The target is a nuclear transport factor 2 family protein from Ferrimonas.

Target sequence: MSPTPQVAHVDPAALLLRRFVALYQQLDHGQLHRLGEVYHPQISFIDPLHRVEGLPALTHYFDGLYRRLKQCRVQIHDQLVQGDQAALYWTMEFNHPSLNHGDTVRLEGHSHLKFGALIHYHRDYFDAGQMLYEQLPLLGSVIRRVKLRVAP

Starting nanobody, numbered sequentially along the chain: EVQLLESGGGEVQPGGSLRLSCAASGFTFSDSYMSWYRQAPGKQREWVSTISPDGRTSYAESVKGRFTISRDNAKNTLYLQMSSLRAEDTAVYYCATYIPDVPLYFDPTGKFYWGQGTLVTVKP

Computed backbone of the complex, before any changes:
């Protein structure tokens, strides 16, 4: 056994999570081709609105979400890692021309990740009611189409 | 009807090069994310590379620097230039895209389409 400390003491999970954090903090419509860098082809992605299976479907889903965002900033400010799972805590701020008179929408949440060499499970938890209330004056019809807590 | 037809596979020595092509029809190619996947015998499907509608590219770590994805939107054709091939690159390579069933972009119920695959064999 080599006693020499090396850059290799950075474990593979820490490296994957660093790539994930870096990607997500830069994520916008122009970066969606990069999802395969962190996600397994058979990724199971869940948020309060949808369950999405597979990397191509996830790319399409995010393409729709990010299509018209003017500004999107994700800040991951804490993480807890245990074995092959992690919890990431974040704040997301974005501007959409049809939301909140174009003013910033702010959302807090967290993500549960399960991974091996790549992430194969990702579930976002956030307050869909918070998102809905901040947008009601601007976006009644859009909110009805988004499957928040009032989805049929 | 959606069609994806791969070609260009074959046998090659280690360190060699091949260029794969995928002829696409039945959908709006220029608006689509296009990807290459591969599947070695007895293994799960593996993502290789993706190219966005406007030409931005990304690669799996195992092929970065050796493979180049490109597209010709005028010819509805996707390409994968492979160089410095290694034994672990032996696989059936598939061209792939996702086409939603409905026009709502929040609907993940569309279909994932594959080509028939083209076999790449890198000899020991």
């Amino acid at each position: 056994m080599s006693p020499t400390p090396q850059v290799a003491h950075v474990d593979p999970a820490a490296l994957l999570l660093r790539r994930f954090v870096a990607l997500y903090q830069q994520l916008d419509h122009g970066q969606l081709h990069r999802l395969g860098e962190v996600y397994h082809p058979q990724i199971s992605f869940i948020d309060p609105l949808h369950r999405v299976e597979g990397l191509p479907a996830l790319t399409h889903y995010f393409d729709g979400l990010y299509r018209r965002l003017k500004q999107c900033r994700v800040q991951i400010h804490d993480q807890l890692v245990q074995g092959d799972q992690a919890a990431l805590y974040w704040t997301m701020e974005f501007n959409h021309p049809s939301l909140n008179h174009g003013d910033t929408v702010r959302l807090e949440g967290h993500s549960h990740l399960k991974f091996g060499a790549l992430i194969h499970y990702h579930r976002d938890y956030f307050d869909a009611g918070q998102m809905l209330y901040e947008q009601l004056p601007l976006l009644g019809s859009v909110i009805r189409r988004v499957k928040l807590r009032v989805a049929p | 009807e959606v069609q994806l037809l791969e070609s260009g596979g074959g046998e090659v020595q280690p360190g060699g090069s091949l260029r794969l092509s995928c002829a696409a029809s039945g959908f709006t190619f220029s608006d689509s994310y296009m990807s290459w996947y591969r599947q070695a015998p007895g293994k799960q499907r593996e993502w290789v590379s993706t190219i966005s509608p406007d030409g931005r590219t990304s690669y799996a770590e195992s092929v970065k620097g050796r493979f180049t994805i490109s597209r010709d939107n005028a010819k509805n054709t996707l390409y994968l230039q492979m160089s410095s091939l290694r034994a672990e690159d032996t696989a059936v390579y598939y061209c792939a895209t996702y086409i939603p069933d409905v026009p709502l972009y929040f609907d993940p119920t569309g279909k994932f389409y594959w080509g028939q695959g083209t076999l790449v064999t890198v000899k020991p």

Every structure and outcome described here is computed rather than measured, so each statement about binding is a prediction.

The first trial changes the binder's Tyr98 to Phe. This tyrosine sits in the CDR3 loop and rests against Pro56, Ala57 and His60 on a target helix. The swap is predicted to be beneficial, and the variant becomes the incumbent, the design on which further swaps are made. Phe98 keeps the same partners, while elsewhere in the loop Pro108 gains contact with the target's Tyr61 and Phe106 loses contact with the target's His50. The ring probably does the useful work here, and a hydroxyl may be a burden beside nonpolar proline and alanine, although the shifts along the loop could also contribute.

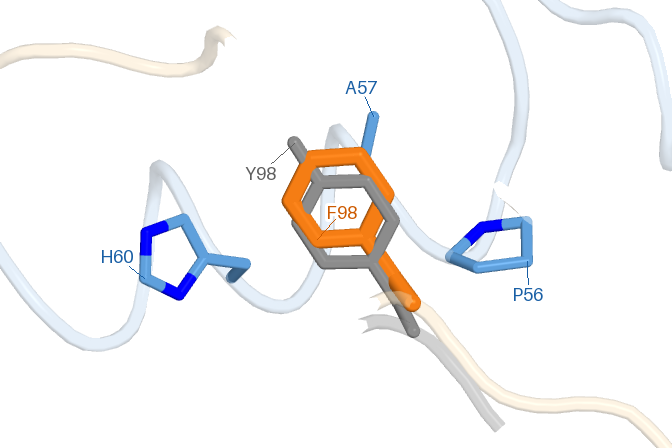
Tyr98 to Phe beside the target's Pro56, Ala57 and His60, with the old side chain in gray, the new one in orange and target residues in blue. The close-ups each come from a single predicted structure, whose polar contacts are dashed; the discussion ignores those that don't recur across predictions.

The second trial changes Ser58 to Tyr in the binder's CDR2. The serine lies against the target's His33 and Arg34 and forms a hydrogen bond with its Glu37. Predicted affinity falls sharply, and the incumbent stays. The variant cannot be placed on the target with confidence, so its contacts are unknown. Tyrosine also has a hydroxyl, but carries it at the far end of a large ring, which probably overshoots Glu37 and crowds the site.

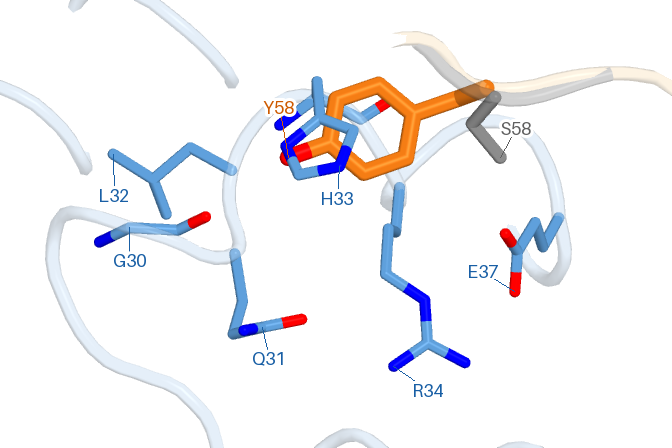
Ser58 to Tyr, overlaid on the earlier design's pose, with the target's His33, Arg34 and Glu37.

In the third trial, the swap is Tyr33 to Thr in CDR1. The binder's tyrosine spans the target's Leu32, His33, Thr59 and Asp63, and hydrogen-bonds to that aspartate. The predicted effect is strongly negative, so Tyr33 is retained. No reliable binding geometry emerges for the variant. Threonine is presumably too short to bridge these two helical stretches of the target or to bring its hydroxyl within reach of Asp63.

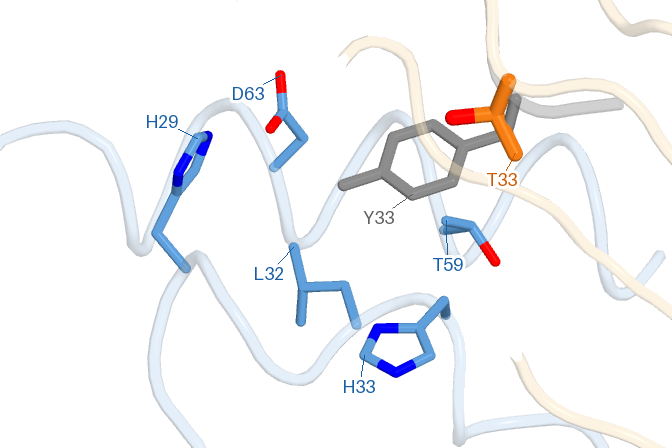
Tyr33 to Thr among the target's His29, Leu32, His33, Thr59 and Asp63.

The fourth trial takes Thr50 to Val, at a CDR2 position that touches the target's His33. This swap is predicted to be neutral and is not carried forward. Val50 still meets His33, although the binder's Tyr33, Trp47 and Ser58 lose their packing against the target's Leu32, Glu37 and Arg34, respectively. Valine has nearly the shape of threonine, with a methyl in place of the hydroxyl, which suggests that the hydroxyl contributes little here.

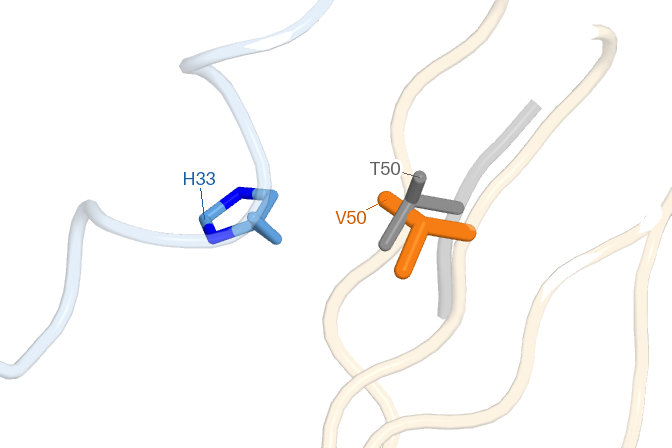
Thr50 to Val next to the target's His33.

The fifth trial changes the binder's Ser58 to Arg, replacing the serine that contacts the target's His33, Arg34 and Glu37. The swap is predicted to be highly deleterious and is discarded. The modelled complex is too uncertain to show new contacts. An arginine might be expected to pair with Glu37, but it also brings a long, positive side chain close to the target's Arg34. Since uncharged tyrosine fares badly too, excess bulk and loss of the short hydrogen bond offer the simplest shared explanation.

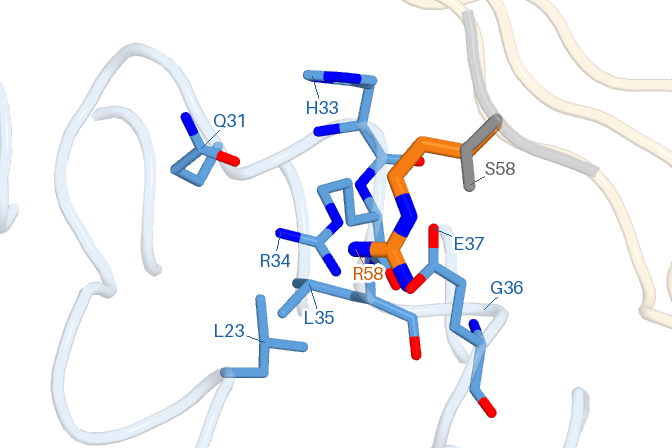
Ser58 to Arg, overlaid on the earlier design's pose, near the target's His33, Arg34, Gly36 and Glu37.

The sixth trial changes Ser32 to Lys in CDR1, where the binder's serine has no persistent contact with the target. Predicted affinity rises, and Lys32 joins Phe98 in the incumbent. The lysine finds no lasting partner either, so the contacts do not explain the gain. An influence on loop shape or longer-range electrostatics is possible, but remains conjecture.

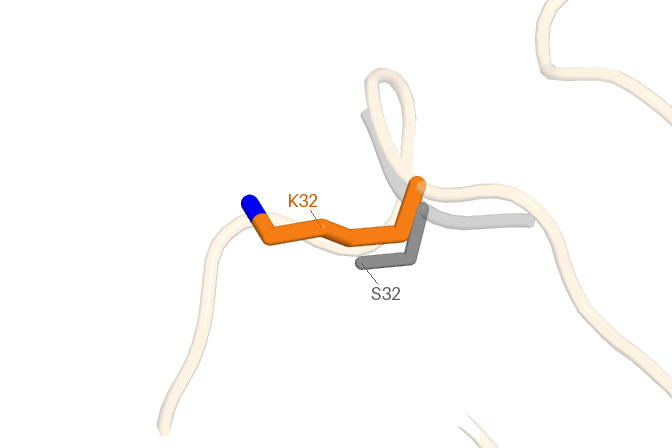
Ser32 to Lys, with no target residue close enough to be drawn.

In the seventh trial, the binder's Phe98 goes to Gly. The phenylalanine ring covers the target's Pro56, Ala57 and His60. Removing it is predicted to be very harmful, and the incumbent is unchanged. The variant has no trustworthy placement on the target. Glycine offers no side chain and loosens the backbone, so it likely leaves a gap over the helix and may also unsettle CDR3.

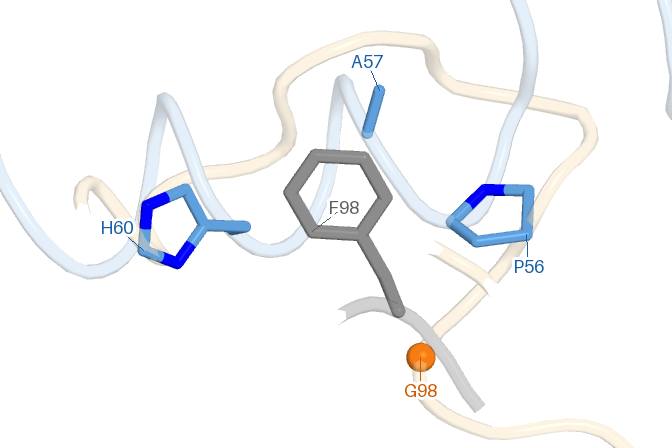
Phe98 to Gly, overlaid on the earlier design's pose, opposite the target's Pro56, Ala57 and His60.

The eighth trial repeats Ser58 to Arg, now in a binder that carries Lys32. The serine still touches the target's His33 and Arg34 and hydrogen-bonds to its Glu37. Once more predicted affinity falls steeply, and the serine stays. Again no dependable complex is obtained. Whatever Lys32 contributes, it apparently cannot make up for a long side chain at this position.

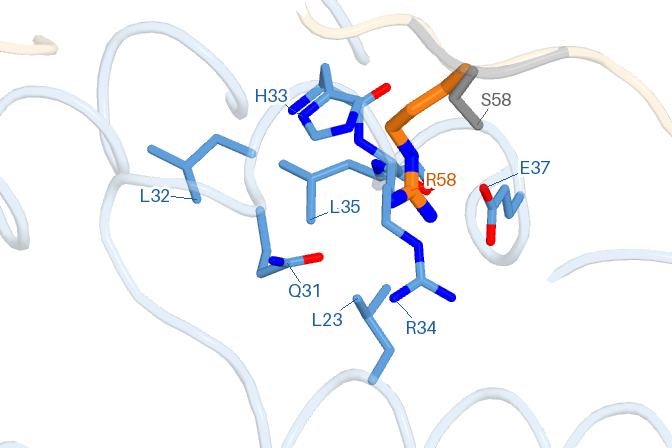
Ser58 to Arg, overlaid on the earlier design's pose, alongside the target's Leu32, His33, Arg34 and Glu37.

The ninth trial changes Pro100 to Leu in CDR3, where the proline leans on the target's His60. The swap has a large negative predicted effect and is dropped. Where the leucine would sit is uncertain, as is the position of the whole binder. Both residues are nonpolar, but only proline restrains the backbone with its ring, so the loop may depend on that rigidity or on a compact fit against the histidine.

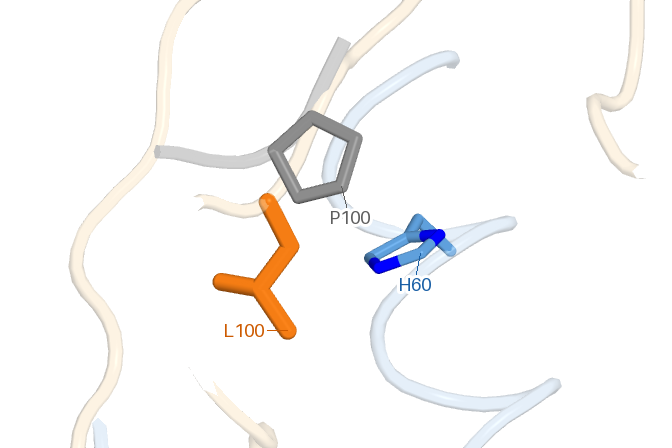
Pro100 to Leu beside the target's His60.

The tenth trial takes the binder's Phe98 to Val, at the position facing the target's Pro56, Ala57 and His60. This is predicted to be strongly deleterious, so Phe98 remains. The prediction yields no convincing bound arrangement. Valine is hydrophobic, but short and branched. Taken with tyrosine and glycine, it suggests that this patch needs the reach and flat face of an aromatic ring, preferably without a polar tip.

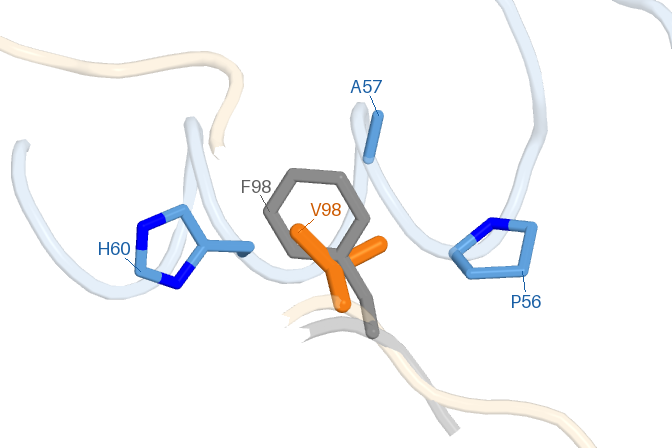
Phe98 to Val with the target's Pro56, Ala57 and His60.

In the eleventh trial, the swap is Phe112 to Thr in CDR3. This binder phenylalanine rests on the target's Pro56. Predicted affinity rises substantially, and the incumbent now carries Lys32, Phe98 and Thr112. The threonine keeps the contact with Pro56, and Gln44 in the binder's framework gains a hydrogen bond to the target's His40. A plausible reading is that the ring is too bulky for this spot, and that a smaller residue lets the framework settle against the target.

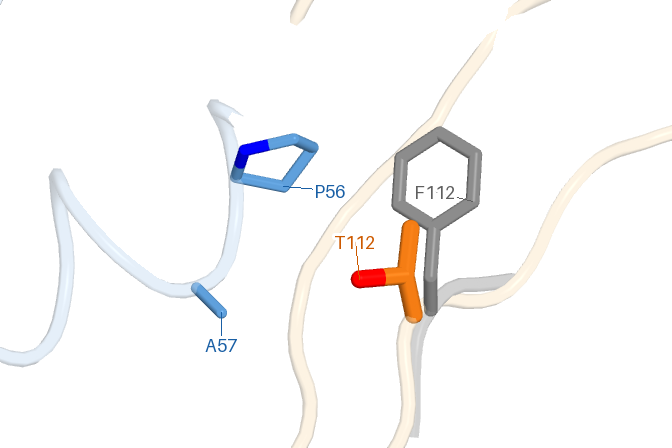
Phe112 to Thr near the target's Pro56 and Ala57.

The twelfth trial changes Pro108 to Gly, replacing a CDR3 proline that nestles against the target's His50, Val52 and Tyr61. The swap is predicted to be harmless, but offers no clear gain and is not kept. Gly108 only grazes Val52 and Tyr61. The backbone of the binder's Tyr105 gains a hydrogen bond to the target's His60, and the binder's Phe106 trades the target's Leu65 for His60 and Asp63. Meanwhile, the binder's Tyr33 loses its hydrogen bond to Asp63. The loop seems to rearrange so that gains roughly offset losses.

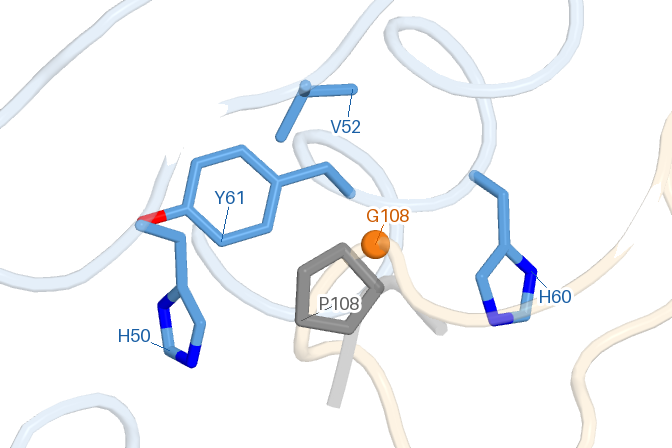
Pro108 to Gly among the target's His50, Val52, His60 and Tyr61.

The thirteenth trial takes Asp107 to Asn in CDR3, where the aspartate makes only glancing contact with the target's His60. Predicted affinity is essentially unchanged, and the incumbent stands. Asn107 forms a hydrogen bond to His60 through its backbone, with no evident benefit. The two side chains are similar in size, so the negative charge appears to matter little.

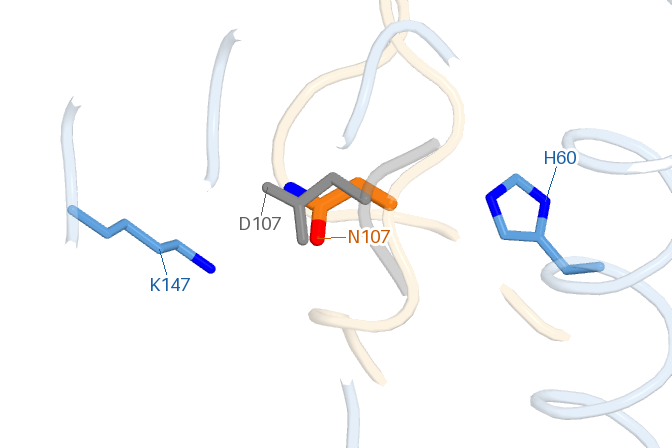
Asp107 to Asn with the target's His60 and Lys147.

The fourteenth trial changes the binder's Thr112 to Ala, trimming a side chain that touches the target's Pro56. The predicted effect is neutral, and Thr112 stays. Alanine maintains the same contact. Because it does about as well without a hydroxyl or a branch, the earlier gain at this position probably comes from removing the phenylalanine's bulk and owes little to threonine's own chemistry.

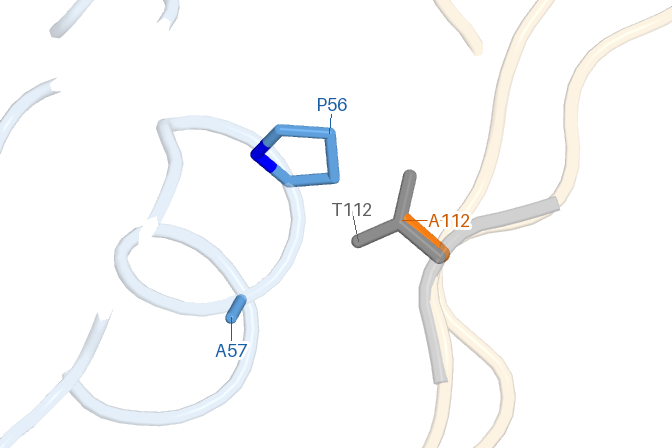
Thr112 to Ala next to the target's Pro56 and Ala57.

The fifteenth trial changes Thr57 to Lys in CDR2. The backbone of this binder threonine hydrogen-bonds to the target's His33. Predicted affinity holds about level, and the swap is not adopted. Lys57 lacks that bond and merely brushes His33. The bond may therefore be worth little, or its loss may be offset in a way the contacts do not show.

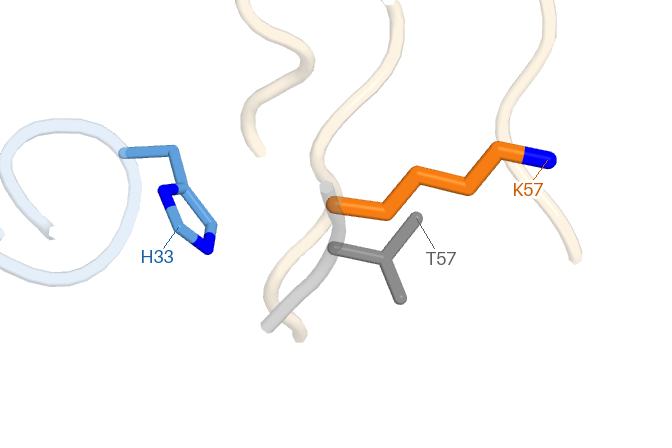
Thr57 to Lys beside the target's His33.

The best design overall combines Ser32 to Lys, Tyr98 to Phe and Phe112 to Thr. Its interface is modelled with confidence, and it is predicted to bind far better than the starting nanobody.

Final sequence: EVQLLESGGGEVQPGGSLRLSCAASGFTFSDKYMSWYRQAPGKQREWVSTISPDGRTSYAESVKGRFTISRDNAKNTLYLQMSSLRAEDTAVYYCATFIPDVPLYFDPTGKTYWGQGTLVTVKP

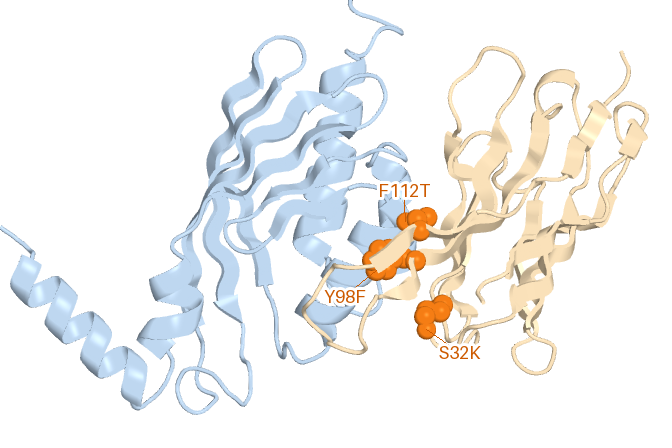
The whole final complex, with the target in pale blue, the binder in pale orange and the side chains that differ from the start as orange spheres.

Against this target, the predictions favor a binder that covers two helical stretches with side chains of closely matched size. The binder's Tyr33 bridges them and hydrogen-bonds to the target's Asp63. Position 98 does best with a plain aromatic ring over the target's Pro56, Ala57 and His60, and position 100 with a proline against that histidine. Position 58 favors a small serine that can bond to the target's Glu37, while position 112 favors a small residue, threonine or alanine, beside the target's Pro56. Lysine is preferred to serine at binder position 32, for reasons the contacts leave open. The binder's Tyr37, Gln44, Trp47, Arg56 and Phe106 also line the modelled interface, though no swap tests them.

Binder positions 50, 57, 107 and 108 tolerate the swaps tried, without predicted gain. The changes that the predictions disfavor are shrinking the aromatic residues at 33 or 98, putting a bulky side chain at 58, replacing Pro100 with leucine, and keeping a large ring at 112.